# Reshaping a minibinder against an anti-sigma factor antagonist

The starting design is a 64-residue minibinder, two helices followed by two strands, modelled against an anti-sigma factor antagonist from Nonomuraea.

Target sequence, possibly a single domain of the protein: MVIIVAGELDATNSDDLETYIGRIRQPGRPVVLDLGELTFMDSTGLHVLLRVHGDVRRQGGTLHLAAVQDLPARLLQITEVWDALDIHPSAQAAITALLRPPAPSPHLRRLP

Starting design: NFSKEDKEYYEKQKKDIRSGFGVKDDEELEELIFEMFLKWRERQKKGHFLVVEDPNGKKKRFNQ

In silico complex, binder last:
Amino acid sequence: MVIIVAGELDATNSDDLETYIGRIRQPGRPVVLDLGELTFMDSTGLHVLLRVHGDVRRQGGTLHLAAVQDLPARLLQITEVWDALDIHPSAQAAITALLRPPAPSPHLRRLP
Amino acid sequence: NFSKEDKEYYEKQKKDIRSGFGVKDDEELEELIFEMFLKWRERQKKGHFLVVEDPNGKKKRFNQ
């Protein structure tokens, strides 16, 4: 599921975004947030992204961020949240990673 | 000319980021908070807009 988020993420809309994502996503499934048109994010927005990440993981899914730019990227980097998330250079790169053919069965590949 | 509300926003962001994530109060943090603050001030005049598009192309607007 790819969700495009455009504009400014702050205290006026962060809880609404969290609620909306929770309503449209499927438990256990990957969620890609395309942030290529997100021009602003502050600490309230950062905390919402972290809550969404935690909720998605608790339900067995994965959260992916794509095309994170300028100020939102700098905020994720300075807080070291960037390293804790699955971030891709574009939504297409994220989709490609999720649509890769399944790896062969672990017993066939002799992986740990 | 920064209002009391403007200064409160700036200090809140700095505190939340420092305390919540252990970010040191250095030049990099100050530059980020100041840029964030200037962008936030400009948007206060026009309202804050968030538009979310689902996989089917349906858009939802979250205004102030």

The binder's helices lie across target Phe40, Asp42 and Ser43 and a nonpolar patch that includes target Leu71, Leu75 and Ile78. Its first strand pairs with the target's backbone at Ile4, Ala6 and Glu8. Every structure and every effect on binding described here is computed, not measured in an experiment.

Each replacement is made in the working design, the best binder so far.

## Design 1

In p.Ile17Leu + p.His48Arg + p.Phe49Thr, three residues change together. Binder Ile17 rests against target Leu75, His48 hydrogen-bonds to target Asp10, and Phe49 bonds through its backbone to target Glu8.

Predicted binding is about the same, so the starting design stays. Leu17 adds contact with target Ser43, Arg48 forms a salt bridge to target Asp10, and Thr49 keeps the backbone bonds, which need no aromatic ring.

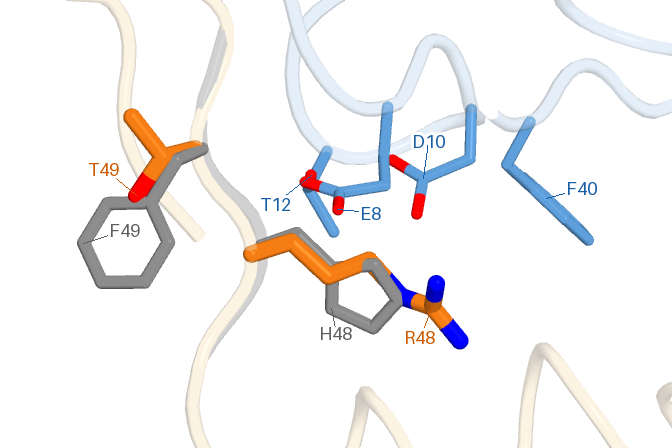
Binder p.Phe49Thr and p.His48Arg beside target Glu8, Asp10, Thr12 and Phe40, with old side chains gray, new ones orange and target residues blue. Only one of the repeated predictions is pictured each time, with dashes for its possible hydrogen bonds; the text counts only contacts that most of the models share.

## Design 2

The replacement p.Gln13Gly alters a first-helix glutamine that lies against target Asp42 and hydrogen-bonds to both the backbone and side chain of target Ser43.

The modelled interface deteriorates sharply, and Gln13 stays. Glycine makes no lasting contact, while binder Ile17 and Val23 also lose their packing. The missing hydrogen bonds are a likely cause, though glycine's flexibility may also loosen the helix.

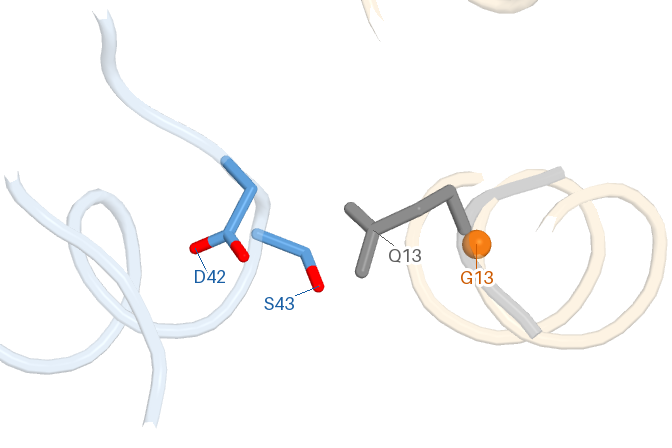
Binder p.Gln13Gly beside target Asp42 and Ser43.

## Design 3

On the binder's second helix, p.Lys39Leu changes a residue lying against target Phe40 and Leu71.

The ranking hardly moves, and lysine is retained. Leucine touches the same pair, suggesting that lysine's hydrocarbon stem already supplies the nonpolar contact available here.

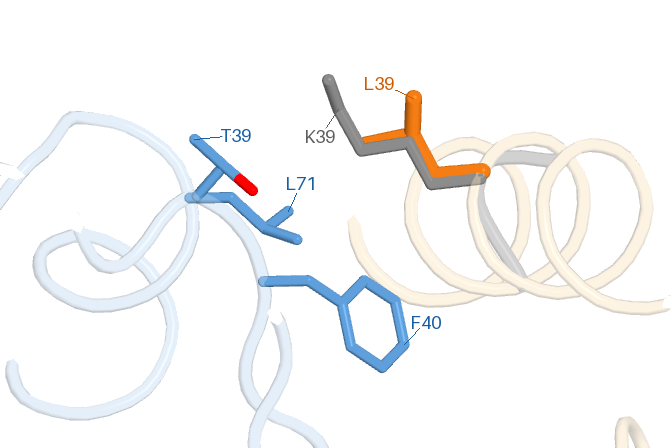
Binder p.Lys39Leu with target Thr39, Phe40 and Leu71.

## Design 4

Binder Asp54, in the first strand, only grazes target Val2, Tyr20 and Ile24. The replacement is p.Asp54Thr.

The predicted effect is neutral, leaving the working design unchanged. Threonine settles against target Tyr20, while contacts around target Glu8 and Asp10 are both gained and lost. These changes may offset one another.

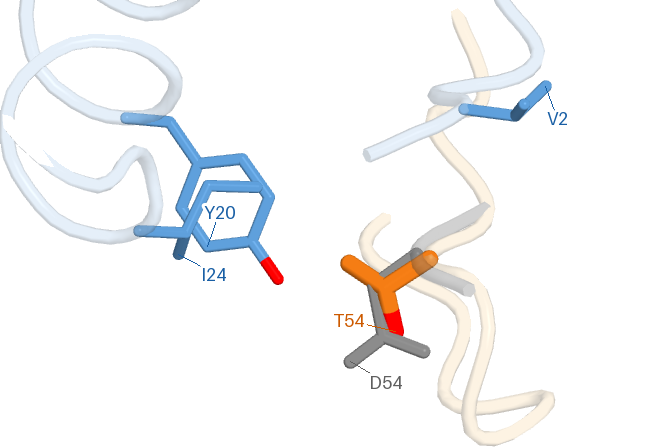
Binder p.Asp54Thr near target Val2, Tyr20 and Ile24.

## Design 5

This design combines p.Glu28Phe + p.Met36His + p.Val51Trp. In the second helix, binder Glu28 touches target Ile78, and Met36 sits among target Phe40, Asp42, Leu71 and Leu75. Binder Val51 pairs its backbone with target Ala6.

Predicted binding is much weaker, and all three are dropped. Phe28 and Trp51 preserve the earlier contacts, with Trp51 also leaning on target Ala6. His36 hydrogen-bonds to the backbone of target Met41 and Leu71 but gives up target Asp42 and Leu75. A polar ring may suit this largely nonpolar site less well than flexible methionine, although no replacement is tested alone.

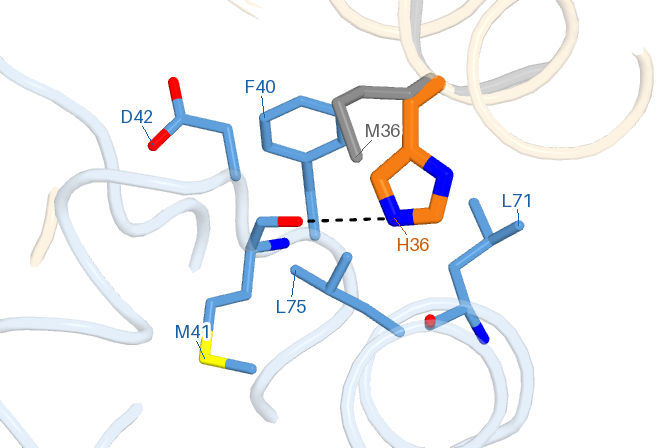
Binder p.Met36His among target Phe40, Met41, Asp42, Leu71 and Leu75.

## Design 6

The binder's strands receive p.Phe49Thr + p.Phe62Tyr + p.Gln64Asn. Phe49 makes backbone bonds to target Glu8, Phe62 lies against target Asp16 and Tyr20, and Gln64 brushes target Thr12.

This combination ranks higher and becomes the working design. Thr49 keeps the backbone bonds, Tyr62 retains only target Asp16, and Asn64 has no stable partner. Binder Val52 gains contact with target Val5. Threonine favors strands and might help their pairing, but it also appears in the neutral Design 1, so the gain cannot be assigned to one replacement.

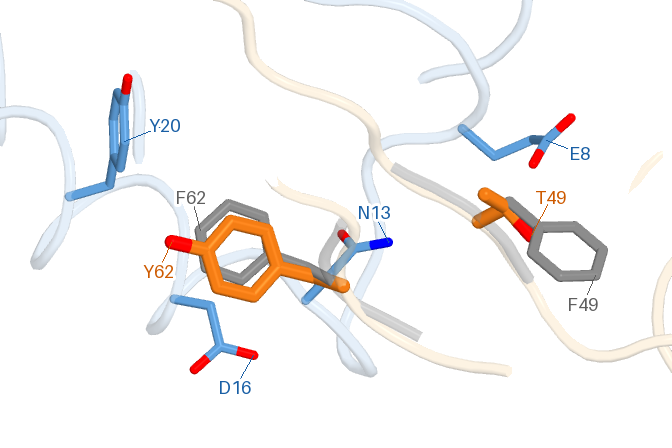
Binder p.Phe49Thr and p.Phe62Tyr with target Glu8, Asn13, Asp16 and Tyr20.

## Design 7

With p.Glu31Tyr, an aromatic ring replaces a second-helix carboxylate that scarcely reaches target Arg74.

The modelled interface is no better or worse, so Glu31 remains. Tyrosine makes equally marginal contact, and the position probably lies too far out to matter much.

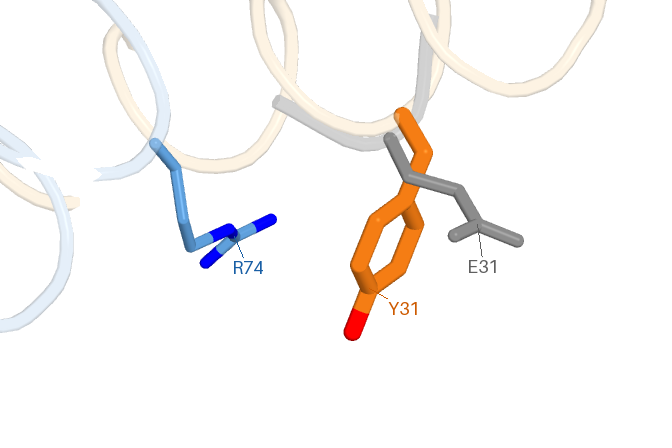
Binder p.Glu31Tyr near target Arg74.

## Design 8

Binder His48 touches and hydrogen-bonds to target Asp10. Here p.His48Lys puts a positive charge in its place.

Predicted binding holds steady, and histidine stays. Lysine forms a salt bridge with target Asp10. Meanwhile, binder Leu50 loses target Val5, Leu9 and Leu17, the last of which binder Val52 picks up. Lost packing may cancel any benefit from the charge pair.

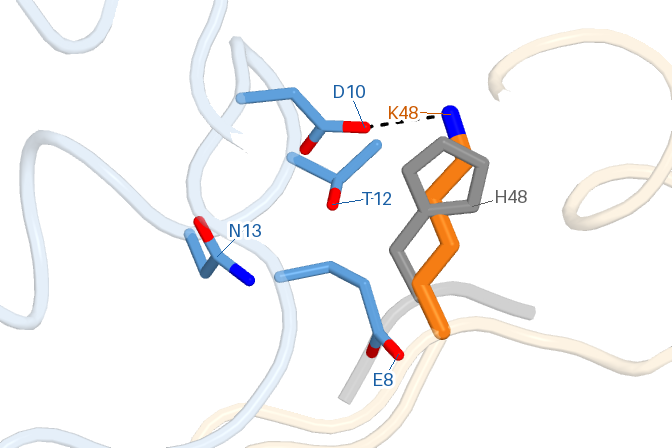
Binder p.His48Lys beside target Glu8, Asp10, Thr12 and Asn13.

## Design 9

In the loop between the binder's strands, p.Pro55Leu replaces a proline resting on target Met1.

The design ranks about level and is set aside. Leucine touches target Val2 instead, and binder Val52 loses target Val5. This looks like a trade of peripheral contacts.

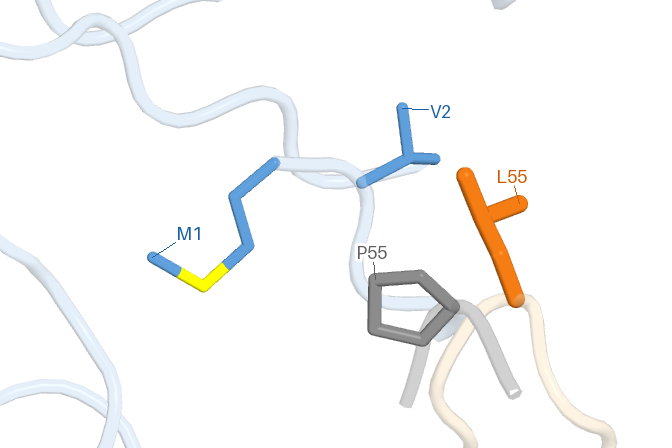
Binder p.Pro55Leu with target Met1 and Val2.

## Design 10

Now p.His48Arg appears alone, replacing the histidine that hydrogen-bonds to target Asp10.

The predicted effect is negligible, and His48 is kept. Arginine makes a salt bridge to target Asp10, while binder Leu50 loses target Leu17. As with lysine, the charge pair seems to offer no net advantage, perhaps because pairing charges means giving up favorable contacts with water.

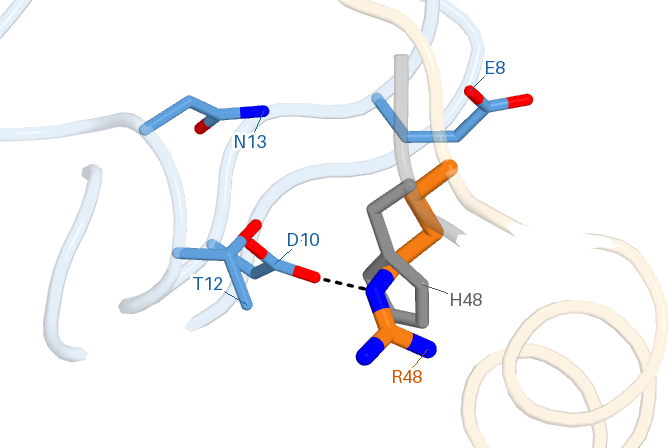
Binder p.His48Arg beside target Glu8, Asp10, Thr12 and Asn13.

## Design 11

Binder Leu50 projects from the first strand onto target Val5, Leu9, Asn13 and Leu17. The replacement is p.Leu50Glu.

Predicted binding is weaker, so leucine remains. Glutamate merely skims target Ala6, binder His48 loses target Asp10, and binder Met36 loses target Leu75. A carboxylate is costly to bury, which probably makes it a poor match for this mostly nonpolar surface.

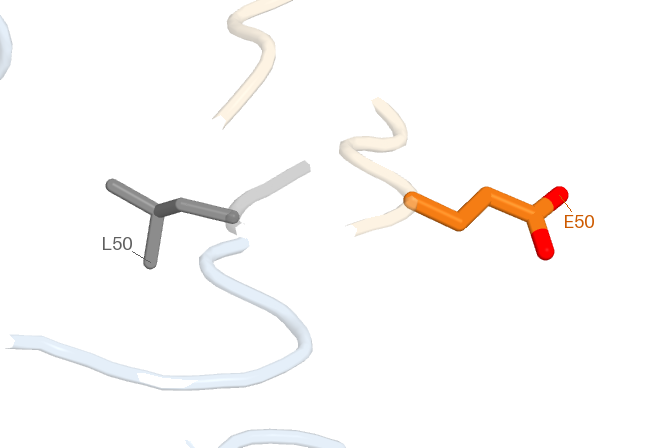
Binder p.Leu50Glu, with the old binder laid onto the new pose and no target residue close enough to draw.

## Design 12

The replacements are p.Phe21Val + p.Thr49Ile + p.Leu50Ile. Binder Phe21, on the first helix, nestles among target Leu46, His47, Leu50, Thr79 and Val81. Binder Thr49 makes backbone bonds to target Glu8, and binder Leu50 covers the patch around target Leu17.

The modelled interface deteriorates, and the set is discarded. The binder shifts position, and Val21 reaches only target Val81. Ile49 exchanges its backbone bonds for packing against target Glu8, Leu9 and Asn13, while Ile50 pairs with target Ala6. Either the lost ring or the altered strand pairing could be responsible.

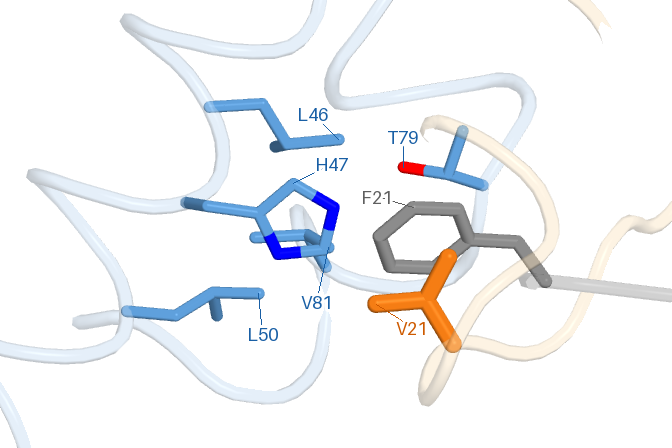
Binder p.Phe21Val among target Leu46, His47, Leu50, Thr79 and Val81.

## Design 13

In the second helix, p.Arg43Leu replaces an arginine that lies against target Glu8 and forms a salt bridge with it.

The predicted effect is positive, and Leu43 joins the working design. Leucine still touches target Glu8 and also reaches target Phe40, although binder Met36 loses target Leu71. Nonpolar contact with the aromatic ring appears to be worth more than the salt bridge.

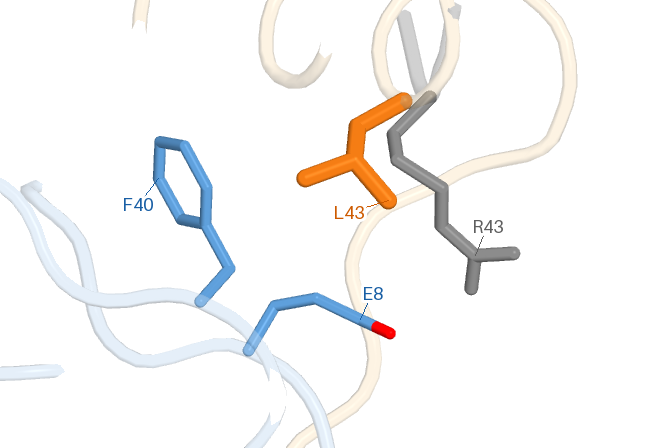
Binder p.Arg43Leu with target Glu8 and Phe40.

## Design 14

Binder Trp40, also in the second helix, rests against target Phe40. With p.Trp40His, the position takes a different aromatic ring.

This design ranks lower, so tryptophan stays. Histidine hardly reaches target Phe40, and contacts gained elsewhere do not compensate. The smaller, more polar ring probably covers too little of it.

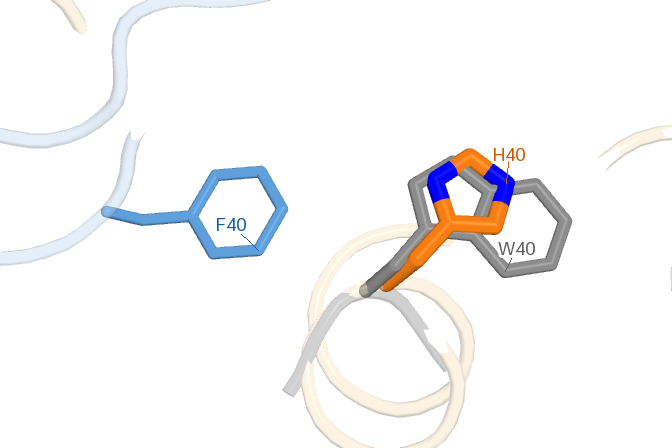
Binder p.Trp40His beside target Phe40.

## Design 15

The replacement p.Glu28Arg reverses the charge of a second-helix residue that touches target Ile78.

Predicted binding is stronger, and Arg28 is carried forward. Arginine only brushes target Ile78, while binder Met36 regains target Leu71. These contacts do not clearly explain the gain, though longer-range electrostatics or a small helix adjustment might contribute.

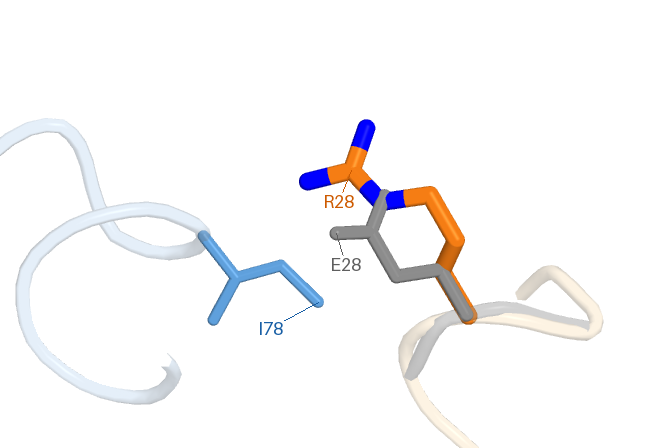
Binder p.Glu28Arg near target Ile78.

## Design 16

Binder Leu43 touches target Glu8 and Phe40, and p.Leu43Lys returns a positive charge to this position.

The predicted effect is negative, so leucine is retained. Lysine keeps contact with target Glu8 but makes no salt bridge and loses target Phe40. Together with the arginine comparison, this suggests that covering the ring matters more than matching the nearby charge.

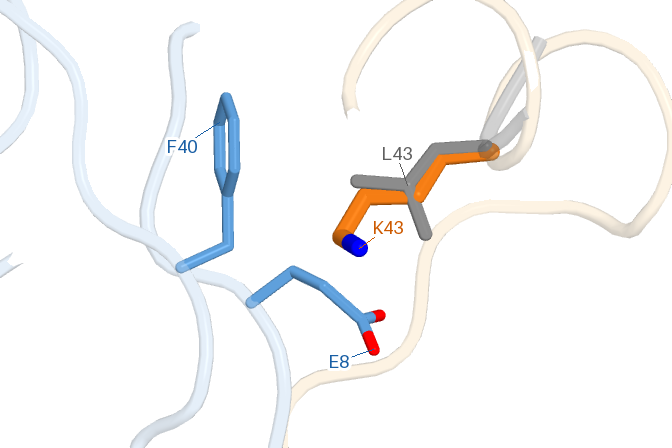
Binder p.Leu43Lys with target Glu8 and Phe40.

## The final design

The best overall is Design 15, carrying p.Glu28Arg + p.Arg43Leu + p.Phe49Thr + p.Phe62Tyr + p.Gln64Asn. It ranks far higher than the start, and its interface is predicted with confidence.

Final sequence: NFSKEDKEYYEKQKKDIRSGFGVKDDERLEELIFEMFLKWRELQKKGHTLVVEDPNGKKKRYNN

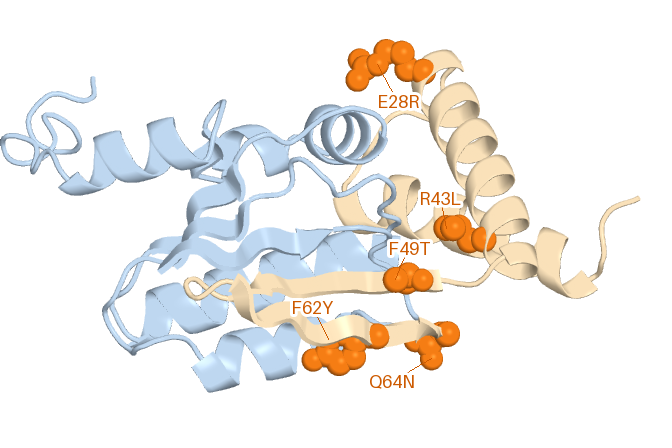
The whole final complex, with the target pale blue, the binder pale orange and side chains that differ from the start as orange spheres.

## What this target wants from a binder

The predictions favor nonpolar cover for target Phe40, with tryptophan at binder position 40 and leucine at 43. They also favor binder Gln13 hydrogen-bonding to target Ser43, and a strand paired with the target's backbone that places hydrophobic binder Leu50 near target Leu17. Binder Phe21 and Met36 fill largely nonpolar sites and seem worth keeping, although that evidence comes from combined replacements. Binder Arg28 is favored over glutamate for uncertain reasons, and Thr49, Tyr62 and Asn64 are supported only as a group.

The models argue against glycine at binder position 13, histidine at 40, a positive charge at 43 and glutamate at 50. They are largely indifferent to the replacements tried at 31, 39, 48, 54 and 55. Overall, they favor preserving the existing hydrogen bonds and covering nonpolar surface over adding salt bridges.